# Designing a nanobody against a cold shock domain

The target is a cold shock domain-containing protein from Bradyrhizobium.

Target sequence: MPKGMVKLFKEDKGFGFIKPDTGGEDIFFHVTSLLPGVTPRPGDRVTFELGVDRRTGRSRADKVMMG

Starting nanobody, numbered sequentially: EVQLVESGGGLVQPGGSLRLSCAASGFTFSDDYIYWVRQAPGKGLEWVATINYDGDSGYYVDSVKGRFTISRDNAKKSLYLQMNSLRAEDTAVYYCARLGLSYDSSGYFSGFDYYRGQGTLVTVSS

Backbone model:
Amino acid sequence: MPKGMVKLFKEDKGFGFIKPDTGGEDIFFHVTSLLPGVTPRPGDRVTFELGVDRRTGRSRADKVMMG
Amino acid sequence: EVQLVESGGGLVQPGGSLRLSCAASGFTFSDDYIYWVRQAPGKGLEWVATINYDGDSGYYVDSVKGRFTISRDNAKKSLYLQMNSLRAEDTAVYYCARLGLSYDSSGYFSGFDYYRGQGTLVTVSS
């Protein structure tokens, strides 16, 4: 499963970005894509499923979990 | 033309309920994350709730958890906020909003904005 580091989480705005271990573009995640109990902070390691943001065609992170 | 039109606001006593609606047009509603945000008198915008594309998962600010329920109907291009157990601190203009994201030339996140409608006033007062 893809891994990365949380670049930011704007909890008061309901979204964040992950810096993927593979490099390249920042990966958007919506707060509803966090698994229950996950509260990411900048620098946290995360594992996720890679999807597509249907609005932009860019990568999106789904089922985001710590580790 | 992109439009978001909020309705359902009004005057309600503490402990009461209201249901807000948002009618969307001019974009593919089912491809978008949509938010309820609010602005209390003299305050900045506070996000309240958001919902995933298909409407099966909502996320809420702590102050409204258990009292507010967000939902969407993609066929009707509509967003809803059921507000129960209303409190005086819930008094605000409520907006539905789309999140706009900006990226730099390297594909790194560089900014965001909310694109919102005109709002609907909710007043919670005795």

Every binding verdict here is computed from predicted structures, and nothing is measured.

## 1. Positions 30, 53 and 109

What happens to complex formation if the binder takes S to F at position 30, Y to S at position 53 and F to L at position 109?

Result: It is predicted to be disfavoured, so the starting design remains the baseline, the best design so far. Originally, binder S30 and Y53 hydrogen-bond to target R54, while F109 in the binder's CDR3 loop rests against target L8, F15 and F17. The mutant has no reliable binding pose, and no single replacement can be blamed.

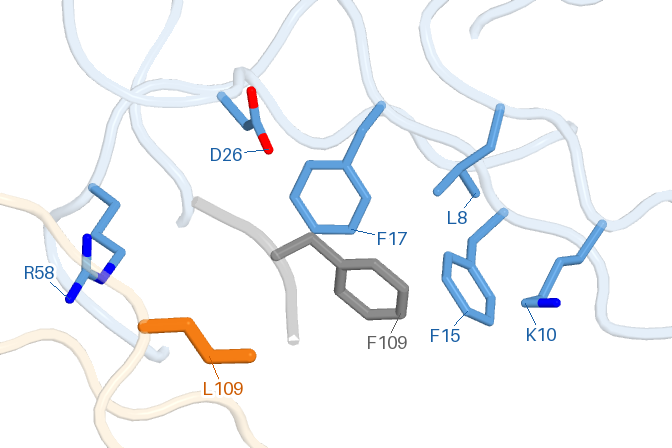
F to L at position 109, overlaid on the baseline pose, with the old side chain gray, the new one orange and target residues, including L8, F15 and F17, blue. The close-ups each come from a single predicted structure, whose polar contacts are dashed; the text follows the consensus of the predictions, so the two can differ.

## 2. Position 103

Say we introduce Y to L at position 103. Gain, loss or no real change in binding?

Result: A predicted loss. In the baseline, this CDR3 tyrosine lies against target F17 and R58, but the mutant cannot be placed with confidence. A flat ring may suit those aromatic and arginine neighbours better than a branched leucine.

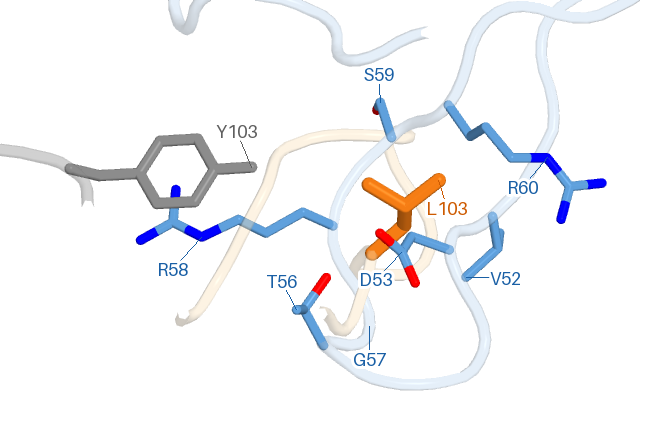
Y to L at position 103, overlaid on the baseline pose near target D53, R58 and R60.

## 3. Position 53

Is there any binding benefit from Y to S at position 53 alone?

Result: None, it is a predicted liability. The CDR2 tyrosine touches target R54 and R60 and hydrogen-bonds to the R54 backbone. With serine, no convincing pose emerges, perhaps because so short a side chain cannot reach the arginines.

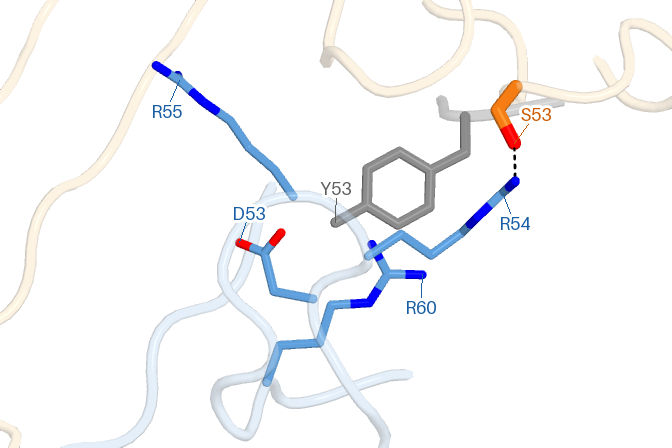
Y to S at position 53, beside target R54 and R60.

## 4. Positions 59 and 99

With Y to W at position 59 and L to M at position 99, does the binder hold on as well as before?

Result: No, it is predicted to hold on less well. Binder Y59 in CDR2 meets target V31, and binder L99 in CDR3 sits against target F15 and F28. Both replacements are hydrophobic, so shape may be the problem, but the mutant's pose is too uncertain to tell.

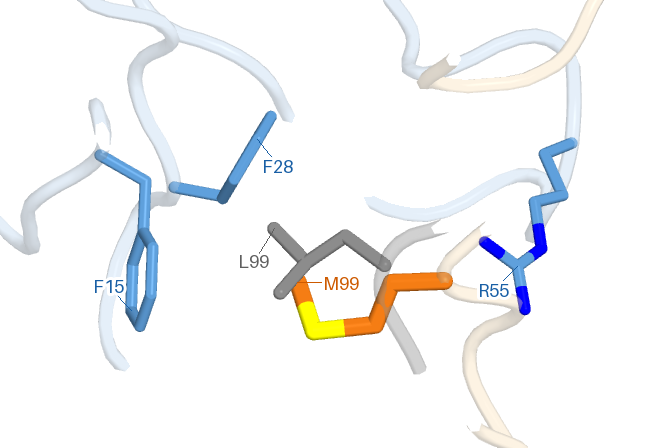
L to M at position 99, overlaid on the baseline pose near target F15, F28 and R55.

## 5. Position 58

Does G to N at position 58 make the binder stickier?

Result: No, it is predicted to be about equally sticky, and the baseline stands. Either residue at this CDR2 position only grazes target T32. Among shifts elsewhere, target R54 trades a salt bridge with binder D31 for one with binder D54, which may even out.

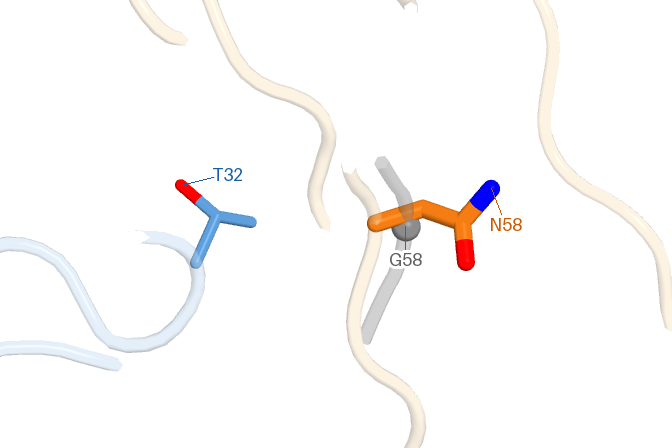
G to N at position 58, beside target T32.

## 6. Positions 52, 53 and 59

How does complex formation respond to N to Y at position 52, Y to N at position 53 and Y to A at position 59?

Result: It is predicted to be disfavoured. Binder N52 only brushes target H30 and T32, whereas the two tyrosines lean on target R54, R60 and V31. The mutant lacks a dependable pose, possibly because a new CDR2 ring cannot make up for the two removed.

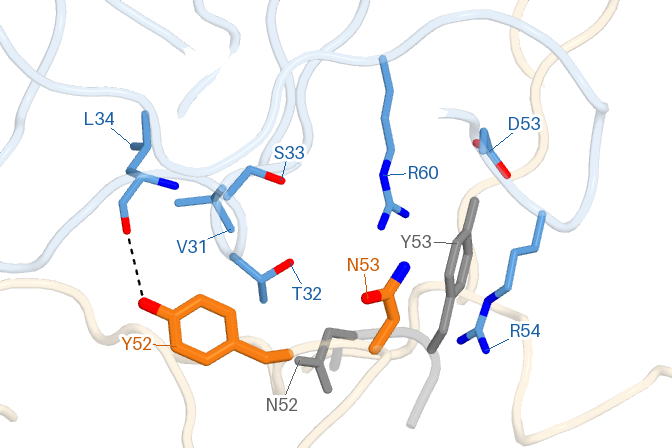
Y to N at position 53 and N to Y at position 52, near target T32, R54 and R60.

## 7. Position 57

Suppose we make S to G at position 57. Gain, loss or no real change?

Result: No real change is predicted, and the baseline keeps its serine. This CDR2 position hardly reaches target T32 with either residue, so the hydroxyl seems to contribute little here.

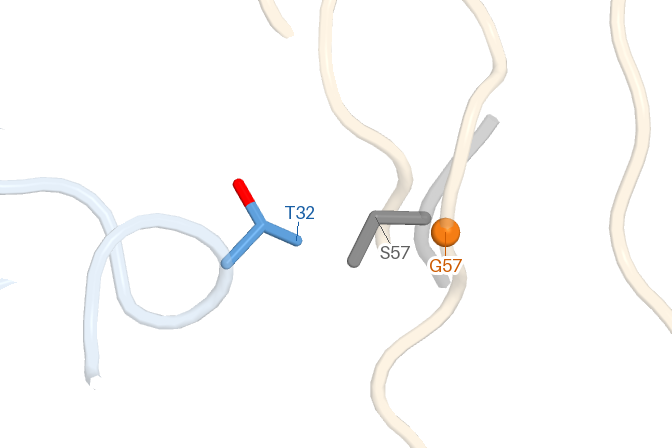
S to G at position 57, beside target T32.

## 8. Positions 30, 102 and 109

Any benefit from combining S to F at position 30, S to Y at position 102 and F to Y at position 109?

Result: Yes, a predicted benefit, and this mutant becomes the baseline. Binder Y109 keeps the contacts with target L8, F15, F17 and D26 and adds K10, whose charged tip may welcome a hydroxyl nearby. Binder position 102 has no lasting contact before or after, and positions 30 and 53 lose their hydrogen bonds to target R54. Y109 is a plausible source of the gain, but its effect is not isolated.

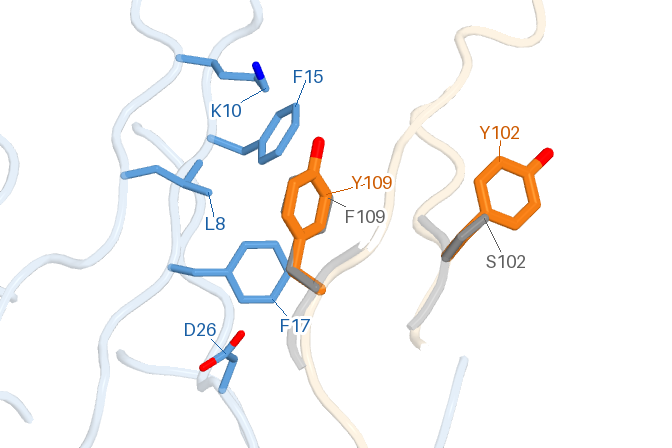
F to Y at position 109 and S to Y at position 102, with target L8, K10, F15, F17 and D26.

## 9. Position 108

Does a mutant with Y to R at position 108 hold the target as well as the baseline?

Result: No, its predicted hold is weaker. Both CDR3 side chains touch target D26, but arginine also brings a positive charge close to target K7. That repulsion may outweigh any attraction to the aspartate.

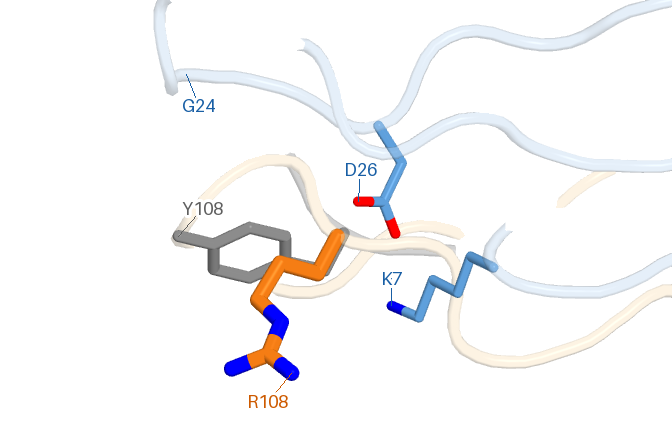
Y to R at position 108, near target K7, G24 and D26.

## 10. Positions 53 and 114

Do Y to F at position 53 and Y to R at position 114 make the binder stickier?

Result: No, it is predicted to be less sticky. In the baseline, binder Y53 touches target R54, and binder Y114 in CDR3 touches target K13. Arginine could repel that lysine, but the mutant has no trustworthy pose and either replacement could be responsible.

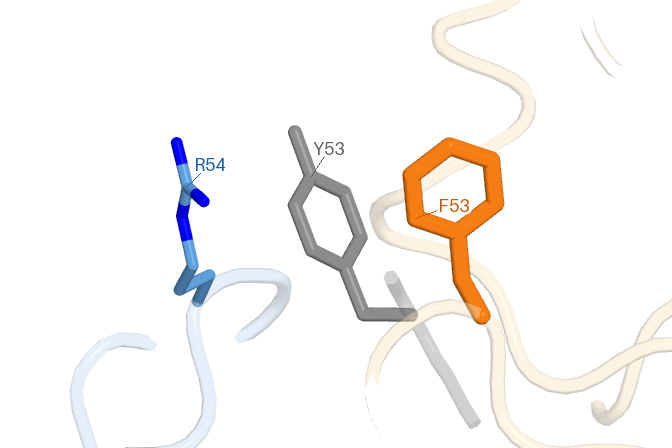
Y to F at position 53, beside target R54.

## 11. Position 114

What does Y to L at position 114 do to complex formation?

Result: It is predicted to be favoured, and L114 joins the baseline. Tyrosine lies against target K13 and hydrogen-bonds to its backbone, whereas leucine makes no consistent contact. Elsewhere, binder W47 now meets target F15, binder S57 meets target T32, and binder Y59 hydrogen-bonds to the backbone of target E11. Giving up one contact may let the wider interface settle better.

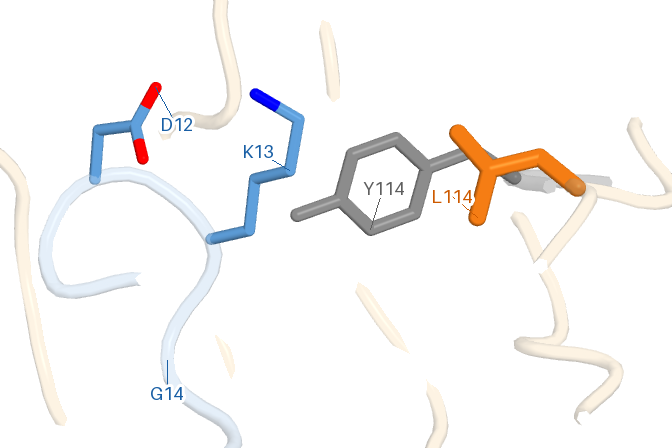
Y to L at position 114, near target D12, K13 and G14.

## 12. Positions 58 and 98

Say we build in G to D at position 58 and R to Q at position 98. Gain, loss or no real change?

Result: A predicted gain, and both replacements enter the baseline. Binder position 58 still only skims target T32. In CDR3, R98 presses against the similarly charged target R55, while neutral glutamine scarcely meets it. Relief of repulsion is a likely explanation, though neither replacement is tested alone.

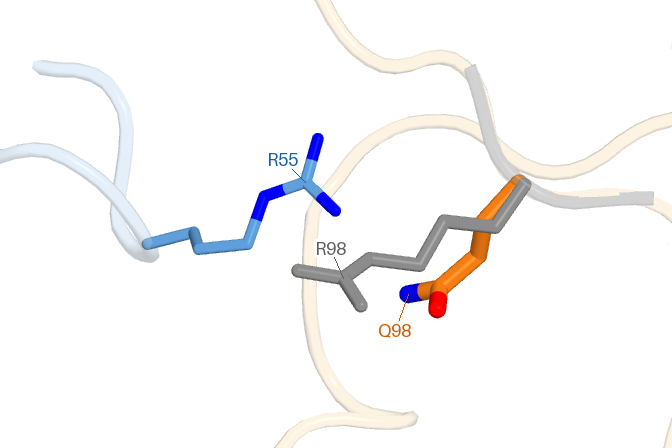
R to Q at position 98, beside target R55.

## 13. Position 53

On this baseline, is there any benefit from Y to S at position 53?

Result: None, it is again a predicted liability. Serine gives up the tyrosine's contact with target R54, and binder D32 loses its packing and hydrogen bond there too. The ring may help hold that target loop in place.

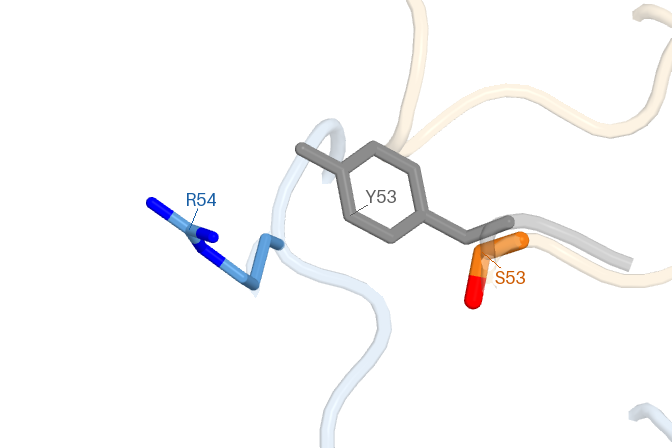
Y to S at position 53, next to target R54.

## 14. Position 59

With Y to N at position 59, does the binder keep its grip?

Result: No, it is predicted to hold on far less well. Asparagine still touches target V31, but its hydrogen bond goes to the backbone of V31 instead of target E11. Binder D32 also loses its salt bridge and other contacts with target R54. Tyrosine's longer reach may help orient the whole binder.

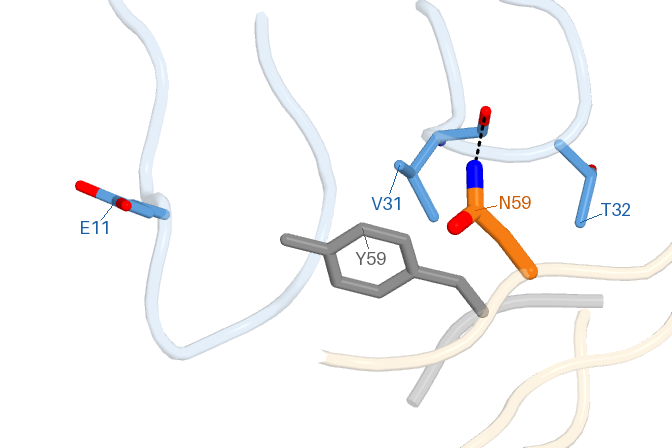
Y to N at position 59, near target E11, V31 and T32.

## 15. Position 109

Does Y to L at position 109 make the binder stickier?

Result: No, it is predicted to be far less sticky. Tyrosine contacts target L8, K10, F15, F17 and D26, and its backbone hydrogen-bonds to D26. Leucine retains only F17, suggesting that this patch needs a broad ring as well as hydrophobicity.

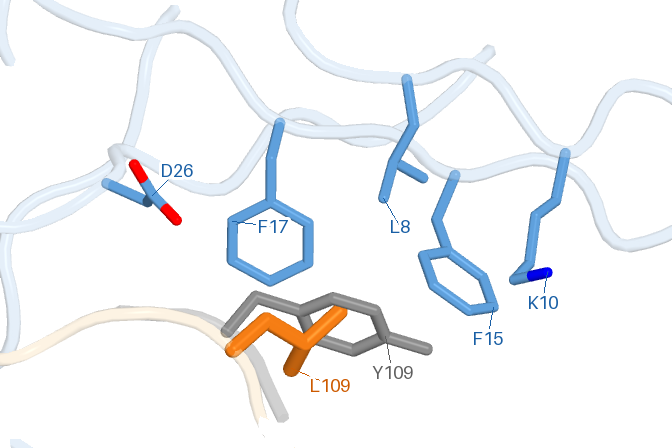
Y to L at position 109, among target L8, K10, F15, F17 and D26.

## 16. Positions 101, 103 and 109

How does complex formation fare with L to W at position 101, Y to F at position 103 and Y to H at position 109?

Result: It is predicted to be strongly disfavoured. In CDR3, W101 and F103 keep the old contacts and add target D53 and D26, respectively. However, binder H109 stops packing against target K10, F15 and D26, and binder Y108 also leaves D26. The smaller, more polar histidine may be costly, although the three effects cannot be separated.

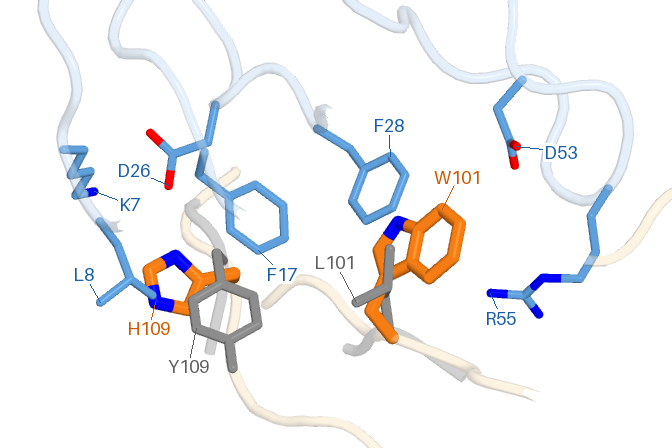
Y to H at position 109 and L to W at position 101, near target L8, F17, D26, F28 and D53.

## 17. Positions 101 and 107

Suppose we pair L to Y at position 101 with G to F at position 107. Gain, loss or no real change?

Result: A large predicted loss. Binder position 101 leaves target F17 and F28 for R55, and position 107 loses its backbone hydrogen bond to target D26. Binder Y103 and Y108 also shed contacts. Glycine may permit a CDR3 turn that phenylalanine resists, though both replacements could contribute.

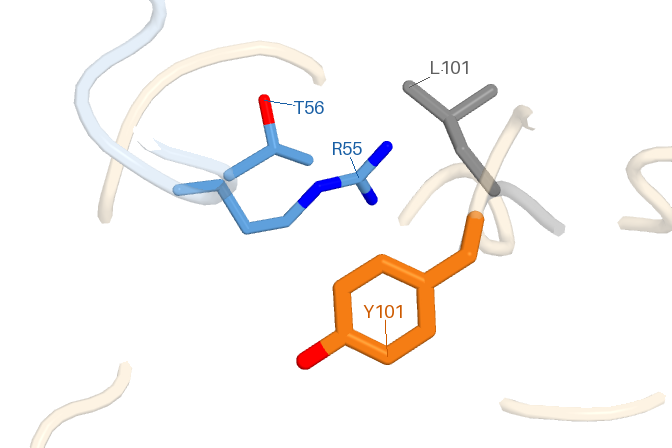
L to Y at position 101, with the baseline binder overlaid on the mutant's pose near target R55 and T56.

## 18. Position 101

Any benefit from L to Y at position 101 alone?

Result: None, it is a predicted liability. Both residues contact target F17 and F28, and binder Y103 even gains contacts with target D26, so the contacts do not explain the loss. The previous mutant's larger drop suggests that F107 adds harm there.

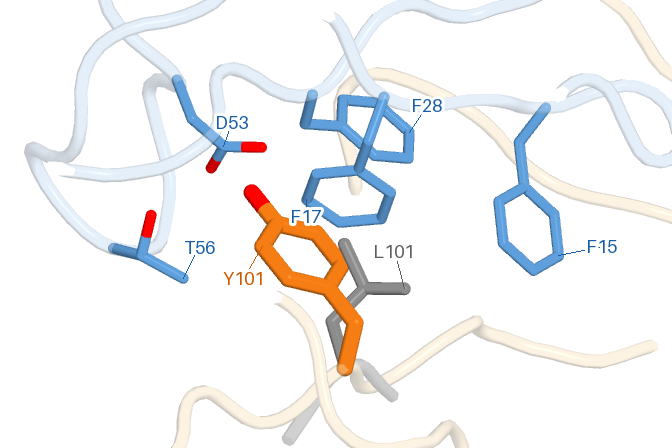
L to Y at position 101, near target F15, F17 and F28.

## 19. Positions 35 and 109

With Y to V at position 35 and Y to L at position 109, does the binder hold on as well as before?

Result: No, its predicted hold is far weaker. Binder Y35 in CDR1 hydrogen-bonds to target H30 and the backbone of target K13, which a valine side chain cannot do. No credible pose is found, and since binder L109 is already very costly alone, valine's share is unknown.

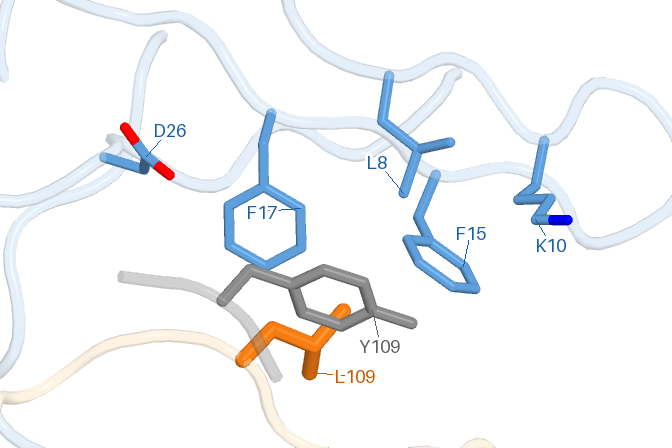
Y to L at position 109, with target L8, K10, F15, F17 and D26.

## What this target wants

The best design carries the replacements from mutants 8, 11 and 12, giving F30, D58, Q98, Y102, Y109 and L114. It is predicted to bind far better than the start, with moderate confidence in the modelled interface.

Final sequence: EVQLVESGGGLVQPGGSLRLSCAASGFTFFDDYIYWVRQAPGKGLEWVATINYDGDSDYYVDSVKGRFTISRDNAKKSLYLQMNSLRAEDTAVYYCAQLGLYYDSSGYYSGFDLYRGQGTLVTVSS

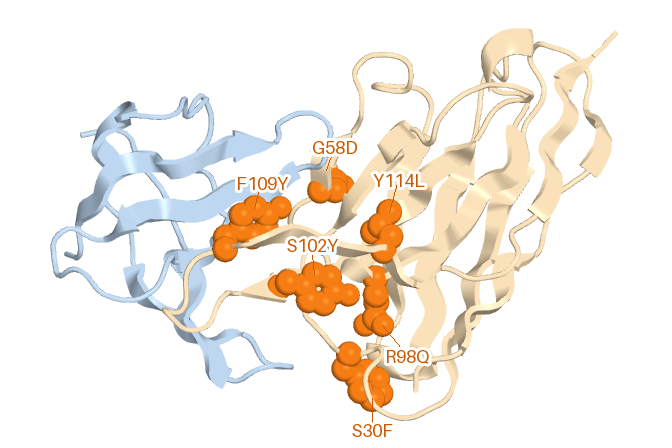
The final complex, with the target pale blue, the binder pale orange and side chains that differ from the start as orange spheres.

The predictions favour a CDR3 that covers the target's aromatic patch of F15, F17 and F28, using leucines at binder positions 99 and 101 and rings at 103, 109 and 112. Y109 makes the broadest contact, and leucine is a poor substitute. Alongside it, binder G107 and Y108 engage target D26.

Around this core, the predictions favour keeping binder Y53 against target R54 and binder Y59 between target E11 and V31, as small polar replacements fare worse at both. In the final model, binder Y33, Y35 and T50 surround target H30, and acidic binder D31 and D32 pair with target arginines, though none of these is tested alone.

The predictions argue against arginine near target K7 and, less directly, near target K13 or R55. They also discourage larger rings at binder position 101 and probably bulk at 107. Binder positions 57 and 58 tolerate the replacements tried, while position 114 does better with leucine than tyrosine despite making less contact.